# Designing an antibody Fv against DNA polymerase III subunit chi

The target is DNA polymerase III subunit chi from Gammaproteobacteria: MPNPTVDFYLLSTLSQEDLHRFTCRLIDKAYLLQKKIFIQVSSHEEGQRIDELLWTFRDISFIPHNYLGINSVIDPLLSVNIAINKPSVLGAEILLNLSDKVPTYFPEFSRIIEVVSAEKENKNQSRQKYKFYKAQNCLLTTHNISTS

The starting Fv, its heavy (H:) and light (L:) chains each numbered sequentially, is: VH: QVQLQQSDAELVKPGASVKISCKASGYIFTLYIAHWAKQKPEQGLEWIGYIYAGSGETKYNEKFKGKATLTADKSSSTAYMQLNSLTSEDSAVYFCKRSPSDHWGQGTTLTVSS VL: DIQMTQSPASLSVSVGETVTITCRASENVEWDLAWYQQKQGKSPQLLVYAADTLADGVPSRFSGSGSGTQYSLKINSLQSEDFGSYYCQHENALLITFGGGTRLEIK

A model of the two together, with the target as the first chain:
């Protein structure tokens, strides 16, 4: 079984808000391509922010999703799922990782997405994740994203 | 253990073609990328291109398009590089390399001489 | 296409000296930078990957550093077996670019 491919998106912005908006654009692309995607967040605050952005992402529509908080009802038909911890029953093709560490369940995915801001600590944490994936013999691709 | 065994040195005439092989062992050949590189005597390394053994997908450095053709034989776990229309500028040591992780073949010396 | 500019092209030094080799990328290569050692007649061998991580079995006198567009390989207390050629390498989307190399010669 092949190891996941890993895409690092390096943003030129220092802004966490810009990072989250870019993340939502990636989620939207996966949704439109009918890909199952799991978004790993580091905290309830981050999960709530992504949830809010996905509800208002389009002027006249939103991106259907589950946010797996304490009292969440999961719609098993939805392809976009956000949580701090992935339930074992949930399957997905893509992991989008917003946390500062690589989840232990990363091998379950065929593709992993890492989004990196220009903020110093975020870059440091992402560099450690890059080294980890490299040591796991994942195929890595880095994308420099201009923000204007 | 991962091993990449390249074919023996070649002495060929200008205008000919040559096919250099890189036989893989110790891993699942179809799951990895094979890269090729050129090194002229006392000079640096140049990347030629890659082949993904599982799909046959290739990509070439623009400098080597038309010069090099990369193929792979899944049944023998062997990557090949064919070099066409040989000139003295093609005289070099050629390496195969696996990606991800760092494993190199031993090199194949090509001498193009009239 | 990305270009990797390596300096110096050659260096003549004595055993016991400390050497620094630099590699400059034409654009941000953030972490996708490796250093190779090649002894005459041999295939390249990985020294450093991800800019600063030593490959298995590499002596601690070697160290890598840098970020963005500027990277360095440092060799402390140079040994006789360290003479040879050194290359930086960038790999992204399976496309490889090598630096021009640095020949390290005994003085």
């Amino acid at each position: 079984m092949p190891n996941p491919t890993v895409d690092f998106y390096l943003l030129s912005t220092l802004s966490q808000e810009d990072l989250h908006r870019f993340t939502c654009r990636l989620i939207d692309k996966a949704y439109l391509l009918q890909k199952k995607i799991f978004i790993q967040v580091s905290s309830h605050e981050e999960g709530q922010r992504i949830d809010e952005l996905l509800w208002t992402f389009r002027d006249i529509s939103f991106i259907p999703h589950n946010y797996l908080g304490i009292n969440s009802v999961i719609d098993p038909l939805l392809s976009v799922n956000i949580a701090i911890n992935k339930p074992s029953v949930l399957g997905a093709e893509i992991l989008l990782n917003l946390s500062d560490k690589v989840p232990t369940y990363f091998p379950e995915f065929s593709r992993i997405i890492e989004v990196v801001s220009a903020e110093k600590e975020n870059k440091n944490q992402s560099r450690q994740k890059y080294k980890f994936y490299k040591a796991q013999n994942c195929l890595l691709t880095t994308h420099n994203i201009s923000t204007s | 253990q991962v091993q990449l065994q390249q074919s023996d040195a070649e002495l060929v005439k200008p205008g000919a073609s040559v096919k250099i092989s890189c036989k893989a062992s110790g891993y699942i050949f179809t799951l990895y990328i094979a890269h090729w590189a050129k090194q002229k005597p006392e000079q640096g390394l140049e990347w030629i291109g890659y082949i993904y053994a599982g799909s046959g997908e290739t990509k070439y450095n623009e400098k080597f398009k038309g010069k090099a053709t990369l193929t792979a034989d899944k049944s023998s776990s062997t990557a090949y590089m064919q070099l066409n229309s040989l000139t003295s500028e093609d005289s070099a040591v050629y390496f195969c390399k696996r990606s991800p992780s760092d494993h190199w073949g031993q090199g194949t010396t090509l001498t193009v001489s009239s | 296409d990305i270009q990797m500019t390596q300096s110096p092209a050659s260096l003549s030094v004595s055993v016991g000296e400390t050497v620094t080799i630099t590699c400059r990328a034409s654009e941000n290569v953030e972490w996708d930078l490796a250093w190779y050692q090649q002894k005459q007649g041999k295939s390249p061998q990985l020294l450093v990957y991800a800019a600063d991580t030593l490959a298995d079995g590499v002596p601690s006198r070697f160290s890598g550093s840098g970020s963005g567009t500027q990277y360095s390989l440092k060799i402390n207390s140079l040994q006789s077996e360290d003479f040879g050629s050194y290359y930086c390498q960038h790999e992204n989307a399976l496309l490889i670019t090598f630096g021009g190399g640095t020949r390290l010669e005994i003085k």

All structures and binding effects here are computed, and none has been tested experimentally.

## L:D52E

What happens when this CDR-L2 acid grows longer?

Prediction: The variant ranks lower than the starting design. L:D52 forms salt bridges with the target's R127 and K131. Glutamate keeps the charge but may misplace it; the variant's docking is too uncertain to tell.

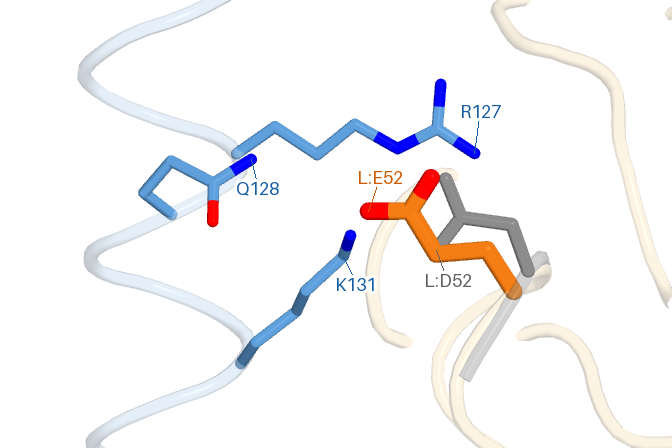
L:D52E on the earlier pose near R127 and K131, with old side chain gray, new orange and target residues blue. Only one of the repeated predictions is pictured each time, with dashes for its possible hydrogen bonds; the discussion ignores those that don't recur across predictions.

## H:L31D + L:E30I + L:A93G

Can the heavy chain gain an acid while the light chain loses one and L:A93 shrinks?

Prediction: The variant ranks worse, with no reliable placement. H:L31 rests on target P2, L:E30 pairs with target K123, and L:A93 only grazes the surface. Losing the salt bridge may hurt, but no mutation is isolated.

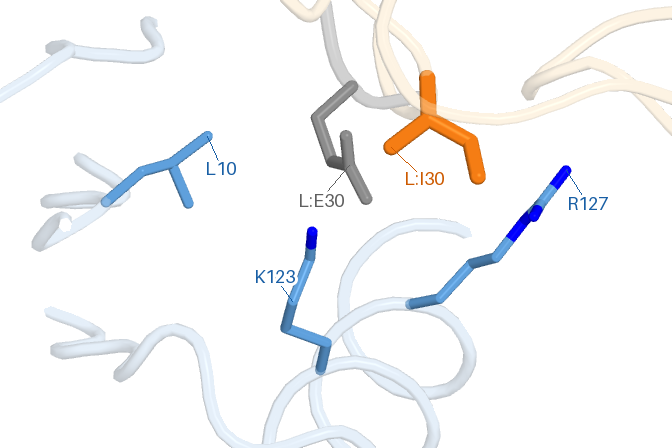
L:E30I on the earlier pose beside target L10, K123 and R127.

## L:D32N

How does a neutral amide fare in place of this CDR-L1 acid?

Prediction: The modelled interface improves greatly, making this variant the incumbent. L:N32 keeps the aspartate's hydrogen bonds to target Y130 and T142, while L:A50 gains one to R127 and L:N92 another to T142. The amide plausibly satisfies these neutral partners without the cost of burying a charge.

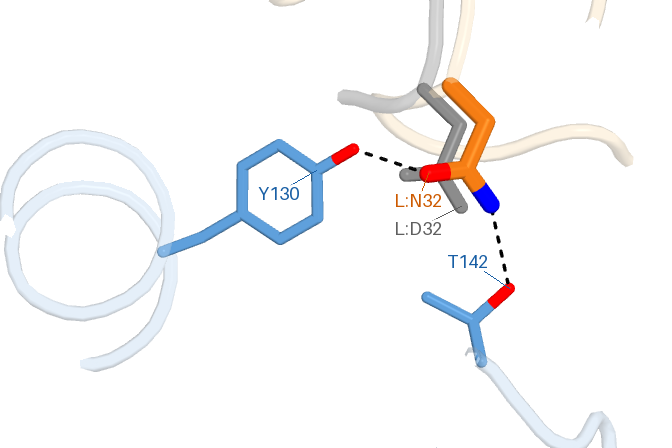
L:D32N with target Y130 and T142.

## H:Y27S + H:G54Y

Do CDR-H1 and CDR-H2 positions without lasting target contacts matter?

Prediction: The variant ranks higher, and both mutations carry forward. Neither new residue settles against the target, but H:F29 now packs on target M1 and P2, and H:T30 on N137, while L:N28 loses its backbone hydrogen bond to N144. The benefit seems indirect, perhaps through loop shape.

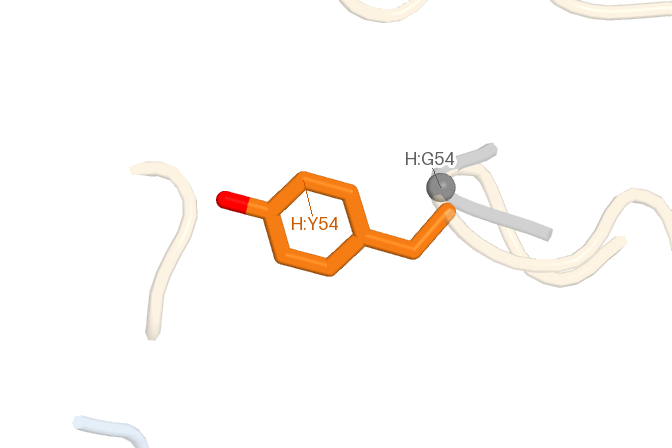
H:G54Y, with no target residue near enough to draw.

## H:P100T

What does threonine do in place of the CDR-H3 proline?

Prediction: Binding is predicted to be far worse. Proline lies against target N137; threonine meets C138 and L139 instead, and H:T30 also leaves N137. Proline's rigid ring may hold the loop in a useful shape.

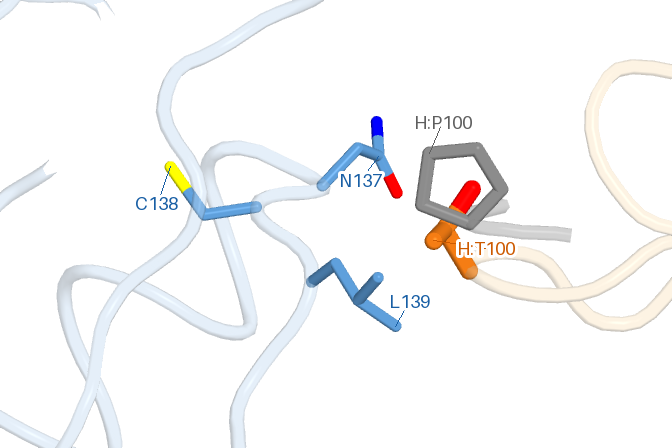
H:P100T with target N137, C138 and L139.

## L:D52E + L:T53I + L:L94G

How do a longer acid and an isoleucine in CDR-L2 combine with glycine in CDR-L3?

Prediction: The variant probably ranks lower, so the incumbent stays. The pose shifts, and L:E52 pairs with target R127 but not K131. L:I53 trades threonine's hydrogen bond to K131 for packing on R127 and K131. Glycine gives up leucine's contact with target L139, and L:N32 loses its hydrogen bonds to Y130 and T142.

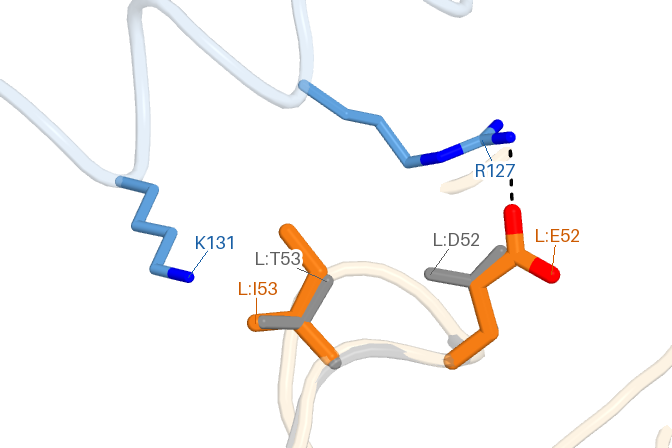
L:D52E and L:T53I near target R127 and K131, with the old binder laid onto the new pose.

## H:Y52L + L:N92Y

What follows when CDR-H2 loses a tyrosine and CDR-L3 gains one?

Prediction: The variant ranks far lower and finds no dependable binding arrangement. H:Y52 only brushes target L139, whereas L:N92 hydrogen-bonds to T142, including its backbone. A bulky ring may disrupt that fit, though either mutation could be responsible.

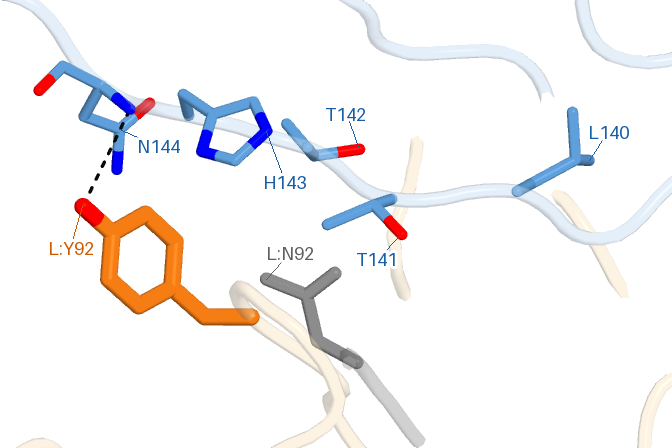
L:N92Y beside the target stretch from L140 to N144.

## H:P100Y + L:N32K

Is there room for larger residues in CDR-H3 and CDR-L1?

Prediction: This variant is predicted to bind much worse, and its position is unresolved. It removes the proline against target N137 and puts a long, charged chain where an amide bonds to Y130 and T142. Either change could spoil the fit.

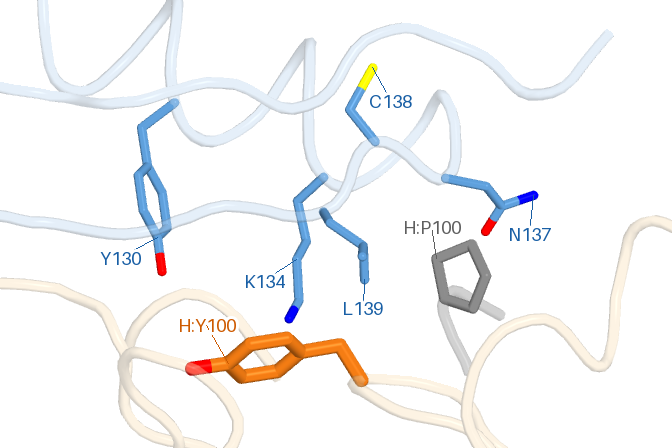
H:P100Y on the earlier pose near target N137, C138 and L139.

## L:Y49R + L:D52G + L:T53I

How does the target respond to arginine, glycine and isoleucine around CDR-L2?

Prediction: The ranking falls sharply, with no trustworthy pose. Framework residue L:Y49 lies against target K134, L:D52 pairs with R127 and K131, and L:T53 bonds to K131. Adding positive charge while removing an acid likely clashes with this basic helix.

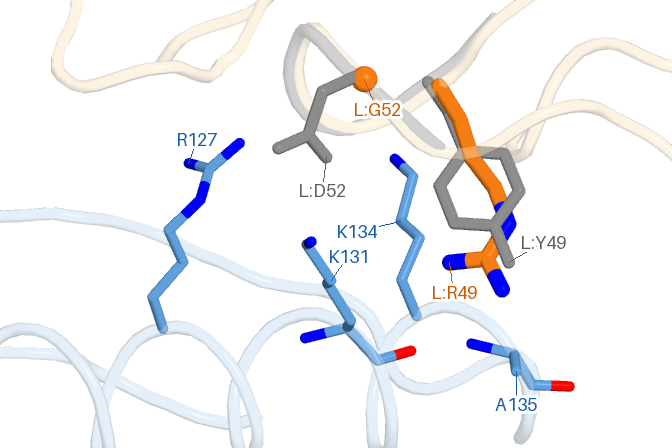
L:Y49R and L:D52G on the earlier pose by target R127, K131 and K134.

## H:A53L + L:D52E + L:T53I

What if the CDR-L2 glutamate and isoleucine come with a CDR-H2 leucine?

Prediction: The modelled interface improves, and this variant becomes the incumbent. L:E52 pairs with target R127, while L:I53 exchanges the hydrogen bond to K131 for packing on R127, Y130 and K131. H:D102 gains a salt bridge to K134 and L:V29 a backbone hydrogen bond to N144, though L:N32's earlier bonding is disrupted. H:L53 makes no persistent contact. The same CDR-L2 pair probably ranks lower alongside L:L94G, so context seems to matter.

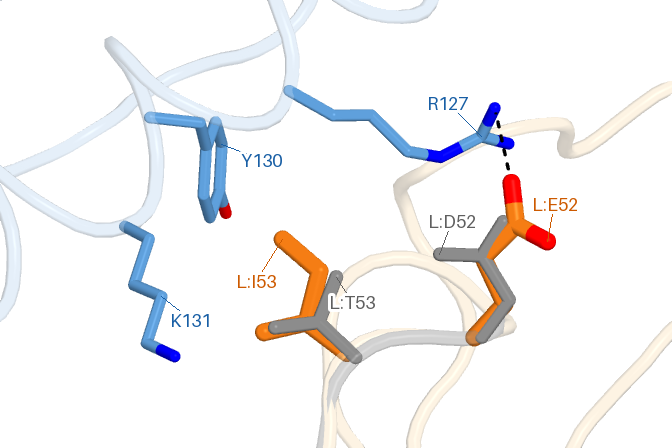
L:T53I and L:D52E near target R127, Y130 and K131, with the old binder laid onto the new pose.

## L:Y49R + L:A51H

Can arginine and histidine sit against the target's helix?

Prediction: The variant ranks far worse and cannot be placed with confidence. L:Y49 packs on target Y130 and K134, while L:A51 just skims R127. Arginine may be repelled here, and histidine may crowd the helix.

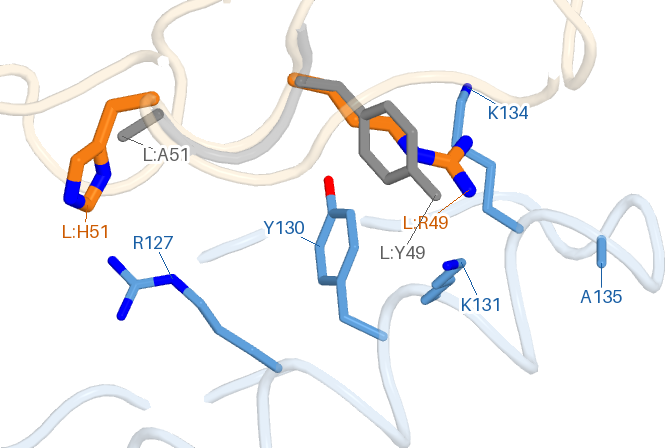
L:Y49R and L:A51H on the earlier pose by target R127, Y130 and K134.

## L:N92Q

Does a longer amide suit CDR-L3?

Prediction: It ranks lower. Asparagine now only grazes target T142, and glutamine extends that faint contact to H143 and N144. These contacts do not explain the decline.

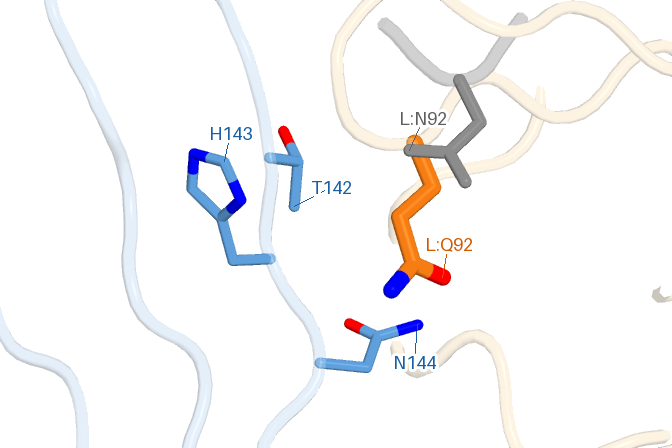
L:N92Q with target T142, H143 and N144.

## L:W31I + L:N32D + L:Y49R

What comes of replacing two aromatics and restoring the CDR-L1 aspartate?

Prediction: Predicted binding is far worse, with no credible docking. L:W31 spreads across target F8, L10, V116, S126, R127 and Y130, a surface isoleucine probably cannot cover. The variant also replaces the amide bonded to T142's backbone and the tyrosine on Y130 and K134, so blame cannot be assigned.

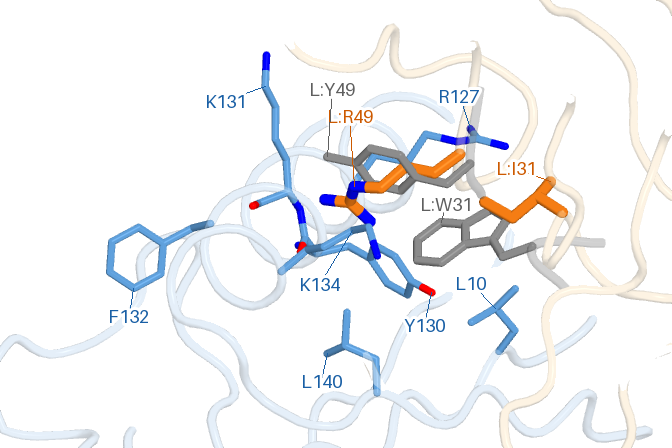
L:W31I and L:Y49R on the earlier pose near target L10, Y130 and K134.

## H:I33W + L:L94G

Around target L139, can one side chain grow while another disappears?

Prediction: The modelled interface deteriorates greatly. Tryptophan packs on L139 as isoleucine does, but glycine loses leucine's light touch. Despite gains elsewhere, the H:D102 salt bridge to K134 and the L:V29 bond to N144 vanish, suggesting the binder sits differently.

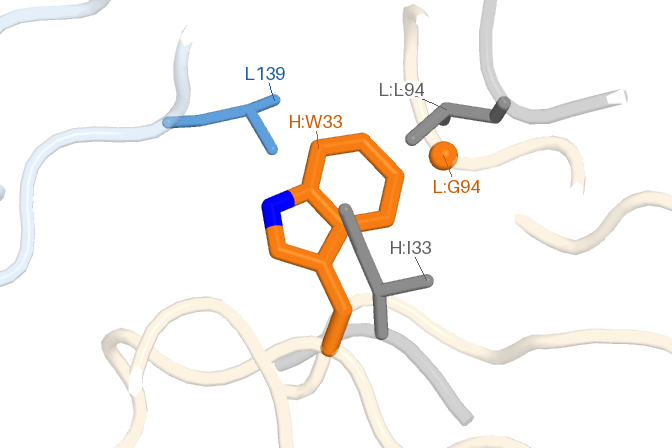
H:I33W and L:L94G with target L139.

## H:S27Y + L:A51T + L:I53T

How do two reversions fare together with threonine at L:51?

Prediction: The variant ranks much lower. L:T53 merely brushes target K131, giving up isoleucine's broad packing, and L:T51 grazes R127 as alanine does. H:Y27 stays off the target, but H:F29 leaves M1 and P2, and H:T30 leaves N137. Losses on both chains may contribute.

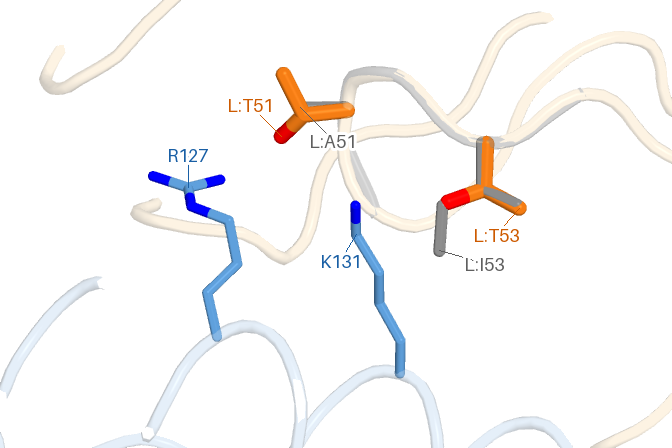
L:I53T and L:A51T near target R127 and K131, with the old binder laid onto the new pose.

## What the predictions favor

The best design carries H:Y27S + H:A53L + H:G54Y + L:D32N + L:D52E + L:T53I and ranks far higher than the start, with a confidently modelled interface: VH: QVQLQQSDAELVKPGASVKISCKASGSIFTLYIAHWAKQKPEQGLEWIGYIYLYSGETKYNEKFKGKATLTADKSSSTAYMQLNSLTSEDSAVYFCKRSPSDHWGQGTTLTVSS VL: DIQMTQSPASLSVSVGETVTITCRASENVEWNLAWYQQKQGKSPQLLVYAAEILADGVPSRFSGSGSGTQYSLKINSLQSEDFGSYYCQHENALLITFGGGTRLEIK

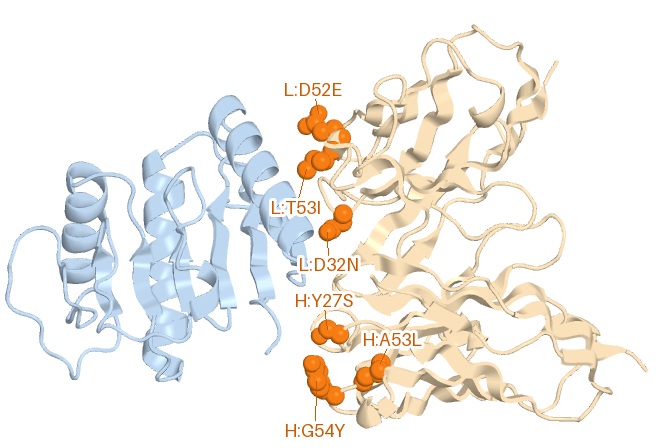
The final complex, with target pale blue, binder pale orange and side chains that differ from the start as orange spheres.

Against the target's helix from K123 to K134, the predictions favor acids and broad packing surfaces. L:E30, L:E52 and H:D102 pair with K123, R127 and K134, while L:W31, L:Y49, L:A50 and L:I53 surround Y130. Glutamate at L:52 ranks higher only in combination with other mutations.

Beside the target's T142 strand, they favor neutral asparagine at L:32, the clearest single gain, and asparagine over glutamine at L:92. On the target's loops, they favor proline at H:100 against N137 to L139, supported by H:T30 and nonpolar H:I33, with H:F29 covering M1 and P2.

The predictions argue against charge at L:32 and against replacing H:P100. Arginine at L:49, glycine at L:94 and a smaller residue at L:31 also look worth avoiding, though each appears only alongside other mutations.